A cysteine ringed by aromatic side chains marks the site on peptide methionine sulfoxide reductase MsrA, an enzyme that repairs oxidized methionine. The starting design is a 63-residue minibinder with two helices. All structures and binding effects here, however plausible, are computed rather than measured.

Target: MKLKSVLTMTYLISLIFLFSNCSFTSKTEPKITNKQIINKQMSEKTDTAIFGAGCFWCVEAIFQRLKGVESIESGYTGGTVENPTYKQVCTGETGHAEVTKIIFNPDVISFNELLEVFWTTHDPTTLNQQGADIGTQYRSAVFYLNDEQKMQAEKSKSEIATQIWDGSIVTEITPLKKYYKAEDYHQNYFNQNSDQSYCRFVINPKLEKFRKKFRDKIKDE

Starting binder: QTFSKEEMIRIIMRMMTIADRMIAEAMADPDDDGEDDEEREEMIEMLEEILRILEMMMEKVMQ

The predicted pose of the binder on its target:
């Protein structure tokens, strides 16, 4: 076992002991459900959006559920290291953000509607952080593919994000350069690992909020 | 020491995130030379046990 891994595990174990001796108090929350008809629609028209909004497992889980999103891929962009690995990106030193590449039918869901979901489903006010995920790889970012996406992202940041959030919006709006697909392990992570701790305690609460807000935009299951 | 419910949740989530990231790093980086496979699996098992403890703590805090 590598020294870094041993030290990190020792740190986690020590924190568990510290908090096992702590006092705390608590309170609770509720739920809802619904149902609908399936429409199959194939369109040759597609467009691409690339967003960074914290851990790409979270972003993938949210956006893959939207009507009009035809495929989704987790990856890396915005940095200078060529062909990065997940381990390298996790150092926070590559300049890369974790991102989701979204292939969507613009006749079903617009780039502006994707931006609305983007602003609503992550905290864009915390520089180089998303919840418990700390590092430059977890930064809020829109990697635009053309001038129209740039203009829409900038307008949406000033008009939509500022209505939702009380802090300064720190989201980077920057041109896409080189995009790198993440390792196969990261693809479709939530659907394959829904019983894992991160999925249960981090992703599920975000999905519940997403479902409440965007019920009419979600695919039928 | 006394922490609010929200502070406890943040701390536990941070620890769970660290453990999940260590597992993800091990799983995303295939053993290209085969060395340390047994050690890697032992580390993952220990991290999974840490996660079980953190999950129990989180469930308790969320009550």
């Amino acid at each position: 076992m590598k020294l870094k891994s041993v030290l990190t595990m020792t740190y986690l174990i020590s924190l568990i002991f510290l908090f096992s001796n702590c006092s705390f108090t608590s309170k609770t929350e509720p739920k809802i459900t619904n149902k609908q008809i399936i429409n199959k629609q194939m369109s040759e028209k597609t467009d691409t959006a690339i967003f960074g909004a914290g851990c790409f497992w979270c972003v993938e889980a949210i956006f893959q559920r939207l009507k009009g999103v035809e495929s989704i891929e987790s990856g890396y962009t915005g940095g200078t290291v060529e062909n990065p690995t997940y381990k390298q990106v996790c150092t926070g030193e590559t300049g890369h953000a974790e991102v989701t590449k979204i292939i969507f039918n613009p006749d079903v869901i617009s780039f502006n509607e994707l931006l609305e979901v983007f602003w609503t489903t992550h905290d864009p006010t915390t520089l180089n952080q998303q919840g418990a995920d700390i590092g430059t790889q977890y930064r809020s970012a829109v990697f635009y593919l053309n001038d129209e996406q740039k203009m829409q992202a900038e307008k949406s940041k000033s008009e939509i994000a500022t209505q939702i959030w009380d802090g300064s919006i720190v989201t980077e709006i920057t041109p896409l350069k080189k995009y790198y697909k993440a390792e196969d392990y990261h693809q479709n992570y939530f659907n394959q690992n829904s019983d894992q701790s991160y999925c249960r305690f981090v992703i599920n609460p975000k999905l519940e909020k997403f479902r409440k807000k965007f019920r009419d935009k979600i695919k039928d299951e | 020491q006394t922490f609010s419910k929200e502070e406890m949740i943040r701390i536990i989530m941070r620890m769970m995130t660290i453990a999940d990231r260590m597992i993800a790093e091990a799983m995303a980086d295939p053993d290209d030379d085969g060395e340390d496979d047994e050690e890697r699996e032992e580390m993952i098992e220990m991290l999974e046990e840490i996660l079980r403890i953190l999950e129990m703590m989180m469930e308790k805090v969320m009550q």

Each step mutates the parent, the best design so far. Step 1 is E55Y/K60F, on helix 2. Binder E55 forms a salt bridge with target R200 and rests against S197 and F201, while binder K60 touches target F24. According to the structural model, the pair greatly decreases binding. The variant cannot be placed reliably, so the lost salt bridge is only a suspect.

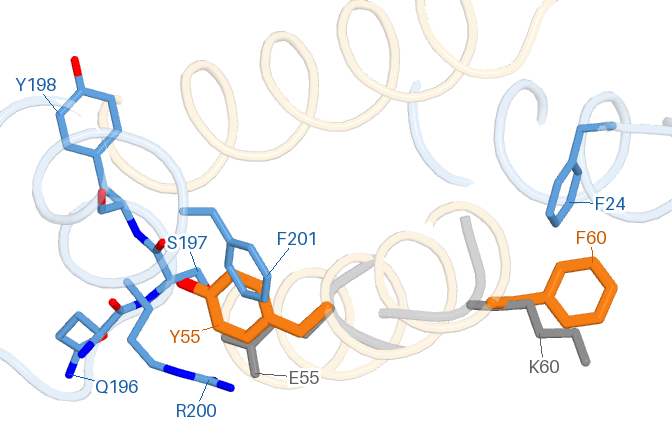
E55Y/K60F overlaid on the parent's pose, with old side chains gray, new ones orange, and target F24, Q196, S197, Y198, R200 and F201 blue. These views use one predicted model apiece and draw its polar contacts as dashes; the text goes by what most predictions agree on, which may be fewer bonds.

Step 2, L54I/E55L, changes the same glutamate and its neighbor, which touches target I16. This binder is predicted to fall far short of the parent. No dependable pose emerges, but leucine, like tyrosine, has no charge to offer target R200.

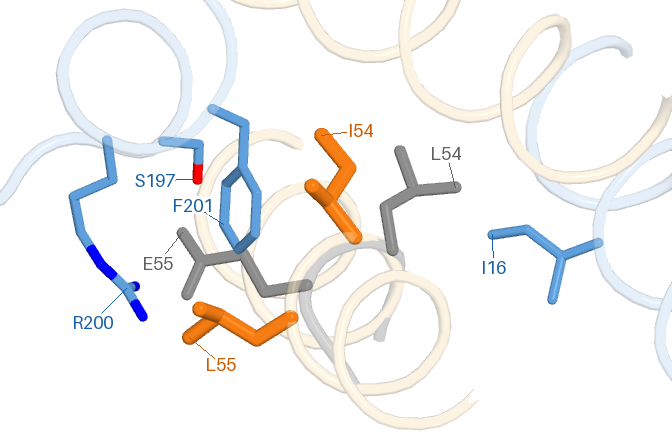
L54I/E55L overlaid on the parent's pose, near target I16, S197, R200 and F201.

Step 3 is E39M/L54M. On helix 2, E39 hydrogen-bonds to the backbone of target M1, and L54 meets target I16. The prediction is a regression from the parent. Methionine cannot keep that hydrogen bond, though an uncertain pose leaves the cause open.

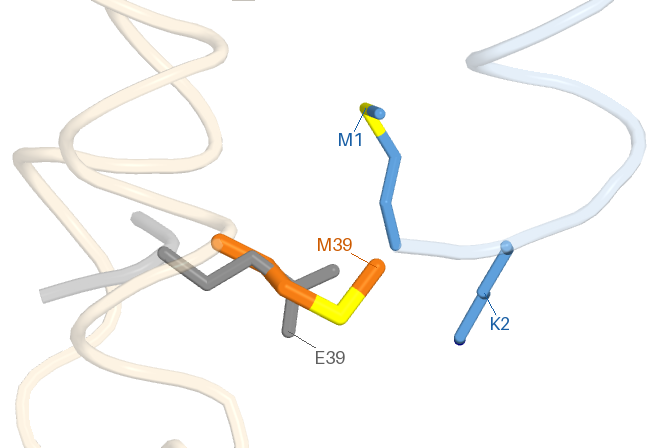
E39M beside target M1 and K2.

Step 4, E25D/M62Y, alters a helix 1 contact with target Y86 and K87 and a helix 2 contact with target F201. Predicted binding is severely impaired. The model settles on no clear arrangement; aspartate may be too short or too poor a helix former, or tyrosine too bulky.

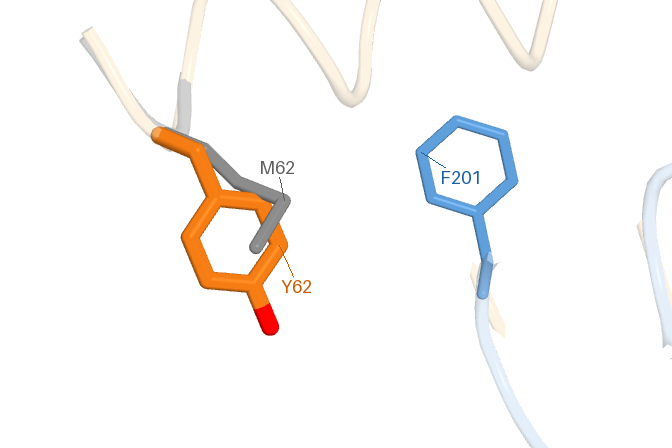
M62Y overlaid on the parent's pose, beside target F201.

Step 5 is T17A/E41K. T17 on helix 1 grazes target A132, D133 and Y198, while E41 on helix 2 has no lasting target contact. In the model, the pair increases binding, and both mutations carry forward. Binder A17 nestles against target A132 and K41 stays unengaged, while contacts of binder M13, E59 and M62 with target V202 or F201 lapse. Small, helix-favoring alanine may fit this target loop better, but its effect is not isolated.

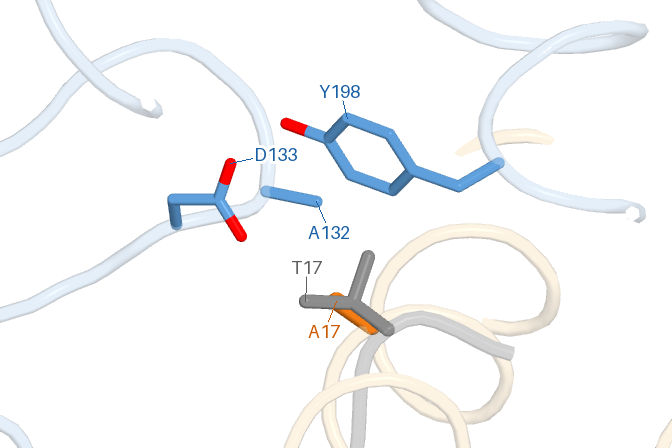
T17A beside target A132, D133 and Y198.

Step 6 is M13R/E55I. M13 on helix 1 now lies against target F201, and binder E55 bonds to target S197 and R200. The variant is predicted to underperform the parent. Binder R13 hydrogen-bonds to the backbone of target F201, while I55 touches target S197 and F201 without either polar bond. Packing alone seems a poor substitute for glutamate, although R13 may share the blame.

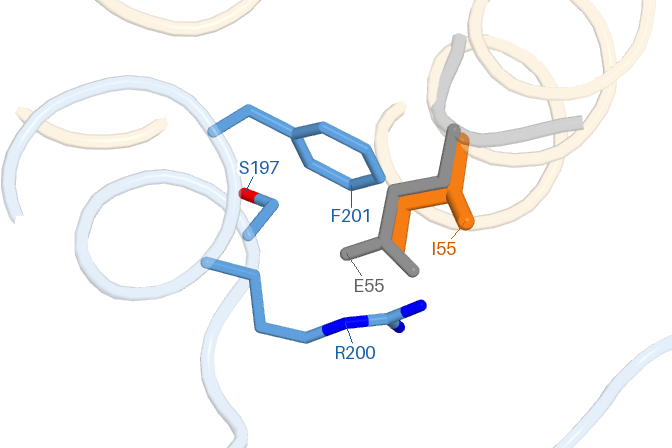
E55I beside target S197, R200 and F201.

Step 7 is R21Q/Q63E. R21 reaches from helix 1 to the target's cysteine, C55, pairing with D133 and hydrogen-bonding to Y138 and Y198. The binder's terminal Q63 only brushes target K27. Computed binding is heavily impaired. There is no trustworthy pose, but a shorter, neutral glutamine would give up the salt bridge, a likely cause.

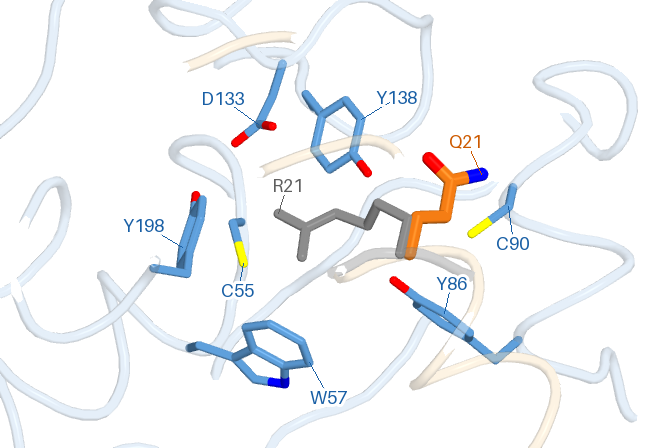
R21Q among target C55, W57, D133, Y138 and Y198.

Step 8 is E35A/M58V. E35 in the binder's connecting loop touches target K2, and M58 on helix 2 touches target F201. According to the model, binding increases, and this variant becomes the parent. Binder A35 lets go of the target, V58 keeps the F201 contact, and M16 and E55 lose their packing against target S197. Compact valine may meet the ring at less cost in flexibility, though either mutation could be responsible.

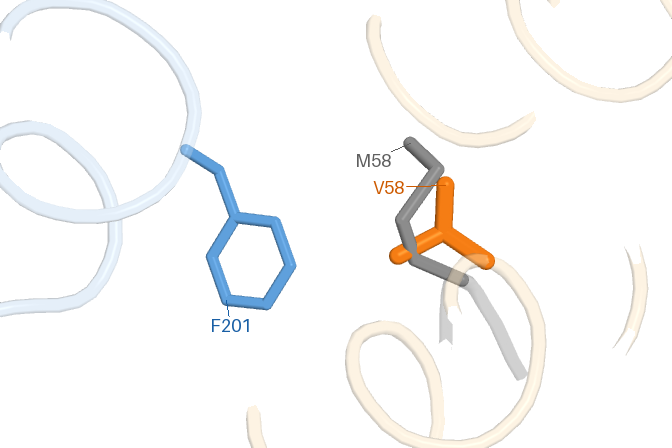
M58V beside target F201.

Step 9, M13Y/A19G, changes helix 1 where M13 meets target F201 and A19 skims target L12. This binder is expected to do worse than the parent. Its Y13 adds a hydrogen bond to the backbone of target F201 and reaches V202, but binder A17 leaves target A132 and binder R21 leaves target C55. The larger ring may shift the helix, or glycine may weaken it.

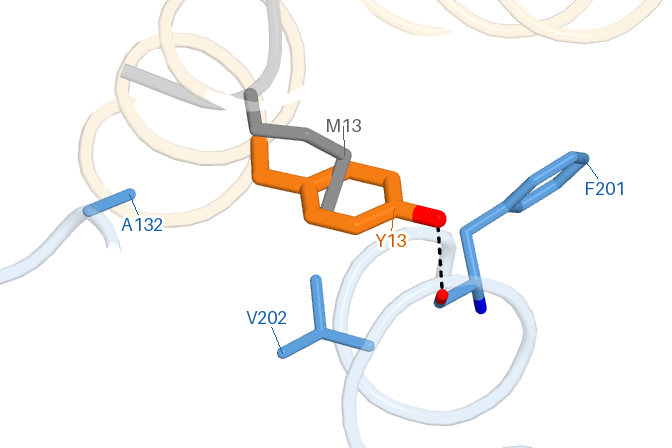
M13Y beside target A132, F201 and V202.

Step 10 is E25I/D32E. Binder E25 lies against target Y86 and C90, and loop residue D32 pairs with target K2. The prediction is an improvement on the parent, and both mutations are kept. Binder I25 covers target Y86, K87 and C90, while E32 hydrogen-bonds to target T85 and touches K87. Isoleucine plausibly suits the ring and sulfur of this patch, and glutamate's extra length may bring T85 within reach. Their contributions cannot be separated.

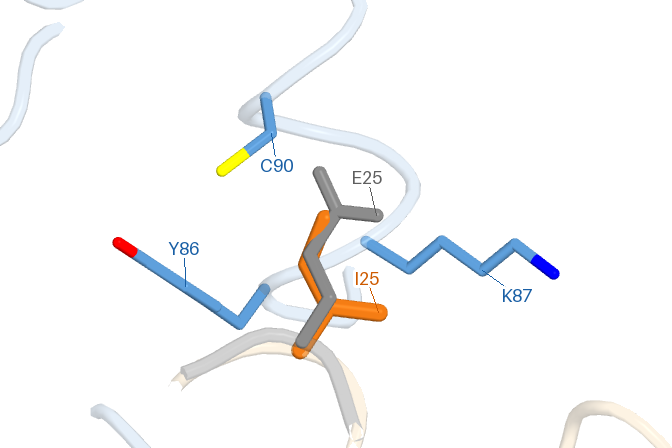
E25I beside target Y86, K87 and C90.

Step 11 is Q1S/D20F. Binder Q1 is clear of the target, and D20 on helix 1 rests on target Y198. Modelled binding is impaired. Binder S1 stays clear and F20 touches target S197 and Y198, but binder L51 and R21 lose their respective packing on those residues. The ring may be crowding out its neighbors.

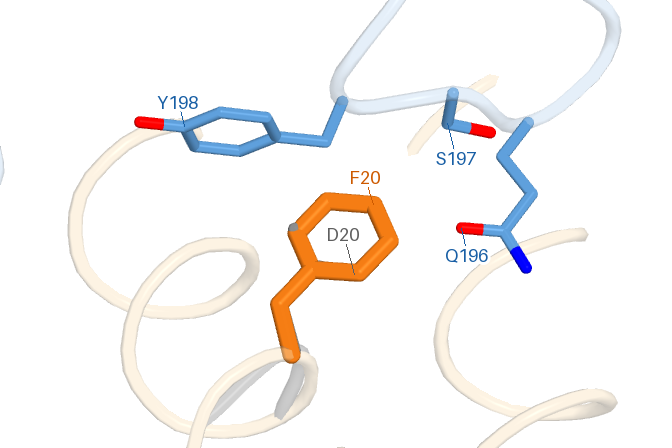
D20F, with the parent overlaid on the new pose, near target Q196, S197 and Y198.

Step 12, E7Q/E59I, removes two binder charges. E7 on helix 1 has no regular target partner, and E59 on helix 2 touches target F201. In the model, binding is essentially unaffected. I59 keeps that contact, and binder D33 gains a salt bridge with target K87. Position 59 apparently needs no charge in this parent.

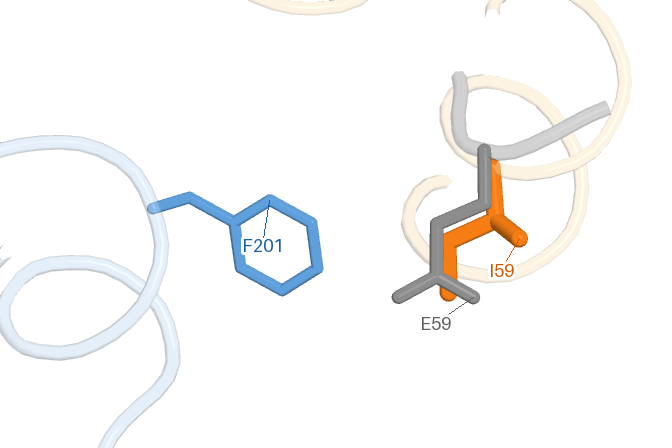
E59I beside target F201.

Step 13 is E32Y/E55Y. Binder E32 engages target T85 and K87, and binder E55 engages target S197, R200 and F201. The variant is predicted to trail the parent by a wide margin. Its placement is unresolved, but the result fits a need for glutamate at 55, with a possible added cost at 32.

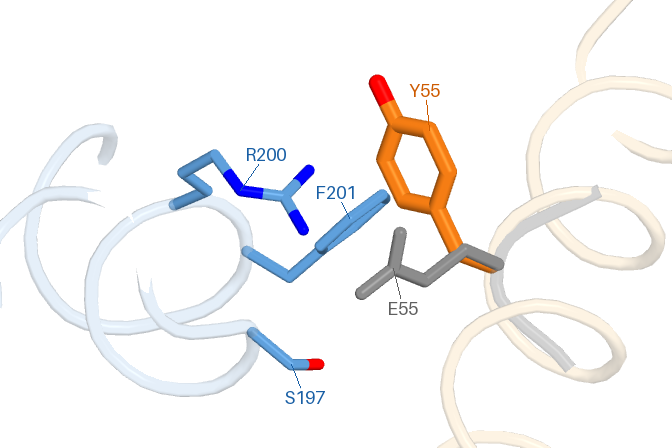
E55Y overlaid on the parent's pose, near target S197, R200 and F201.

Step 14, R21K/M27E, replaces the arginine paired with target D133 and a helix 1 methionine lying on target Y185. The prediction is no appreciable change, and the parent stays. Binder K21 keeps the bonds to target D133 and Y138, loses the hydrogen bond to Y198 and touches W57. Binder E27 adds a hydrogen bond to target Y185. A long, positive side chain seems to be the main need at 21, though E27 could be masking a loss.

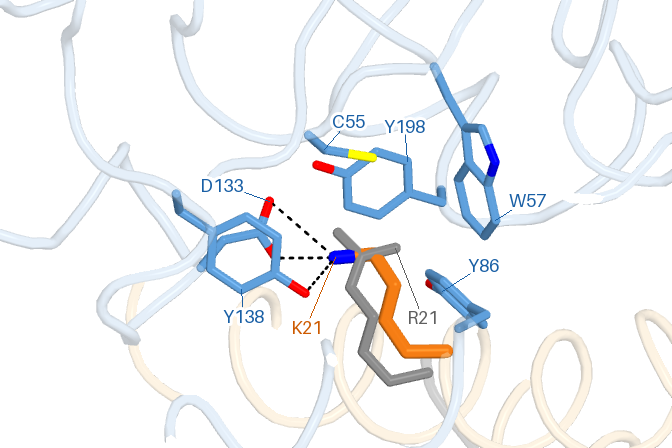
R21K among target C55, W57, D133, Y138 and Y198.

Step 15 is M13L/D20F, at the binder residues touching target F201 and Y198, respectively. Binding is predicted to be impaired. L13 holds its contact, and F20 spreads across target W57, Q196, S197 and Y198. Binder R21 loses its contact with target C55 and its hydrogen bond to Y198, and binder A17 leaves target A132, again suggesting that bulk at 20 unseats nearby residues.

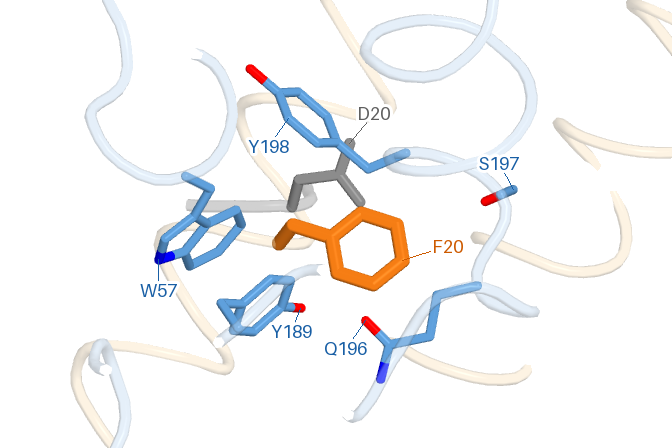
D20F among target W57, Y189, Q196, S197 and Y198.

Step 16, D20F/A24V, combines that change beside target Y198 with one a helical turn away, where A24 sits on target W57 and Y86. According to the model, binding decreases sharply. Binder F20 meets target W57, Y189, Q196 and Y198, while V24 trades target W57 for Y185. Binder R14 and A17 lose their hold on target A132, and R21 leaves target C55. The drop exceeds those of the other D20F variants, so valine probably adds to the crowding.

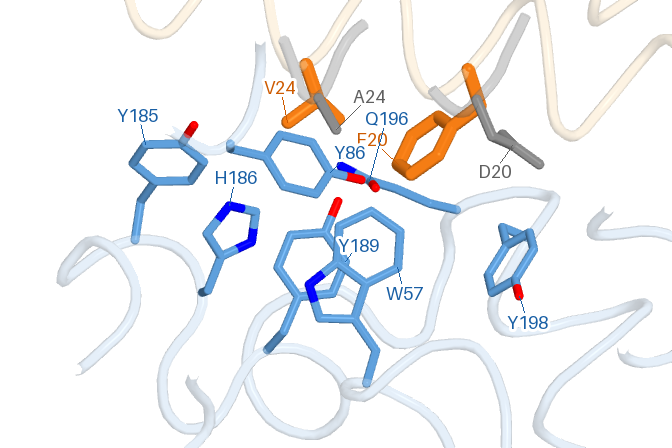
D20F/A24V among target W57, Y86, Y185, Y189 and Y198.

Step 17 is R21V/D29H. Binder R21 bonds to target D133, Y138 and Y198, while loop residue D29 sits near the like charge of target E183. The prediction is a large regression from the parent. No reliable complex emerges, but short, nonpolar valine cannot make arginine's bonds, which likely outweighs any relief of repulsion at 29.

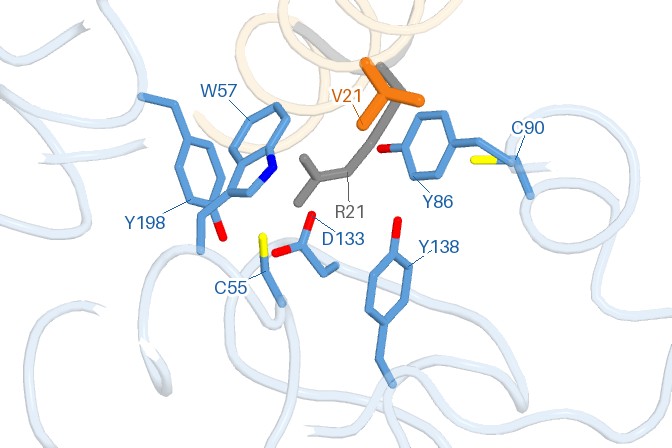
R21V overlaid on the parent's pose, among target C55, W57, D133, Y138 and Y198.

The best design comes from step 10, carries T17A/E25I/D32E/E35A/E41K/M58V, and is predicted to bind far better than the start: QTFSKEEMIRIIMRMMAIADRMIAIAMADPDEDGADDEERKEMIEMLEEILRILEMMVEKVMQ

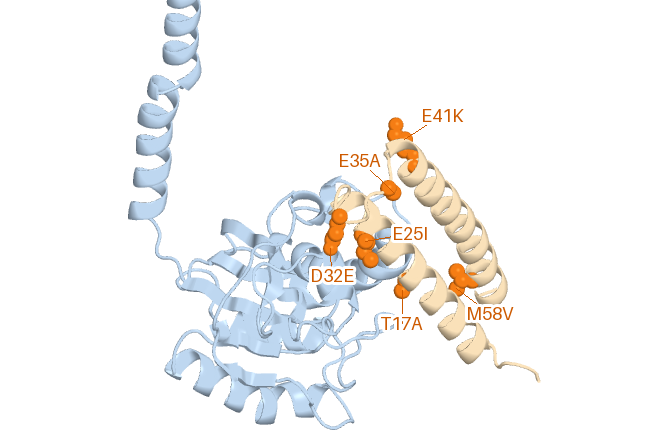
The final complex, with the target pale blue, the binder pale orange and side chains changed from the start as orange spheres.

This interface is modelled with confidence and includes none of the starting contacts with the target's N-terminal stretch. The predictions favor two charged anchors on the binder: arginine or lysine at 21, reaching target D133 and Y138, and glutamate at 55, facing target S197 and R200. Around them, they favor alanine at 17 against target A132, alanine at 24 against target W57 and Y86, isoleucine at 25 over target Y86 and C90, and glutamate at 32 beside target T85. Binder R14 bonds to the backbone of target A132, M27 and A28 meet target Y185, and M13, M16 and V58 give target F201 a nonpolar cover, while position 59 tolerates glutamate or isoleucine.

The predictions disfavor neutral replacements for either anchor, phenylalanine at 20, especially with more bulk at 24, and possibly glycine within helix 1. Every mutation comes paired with another, so the recurring patterns at binder positions 20, 21 and 55 are the firmest guides.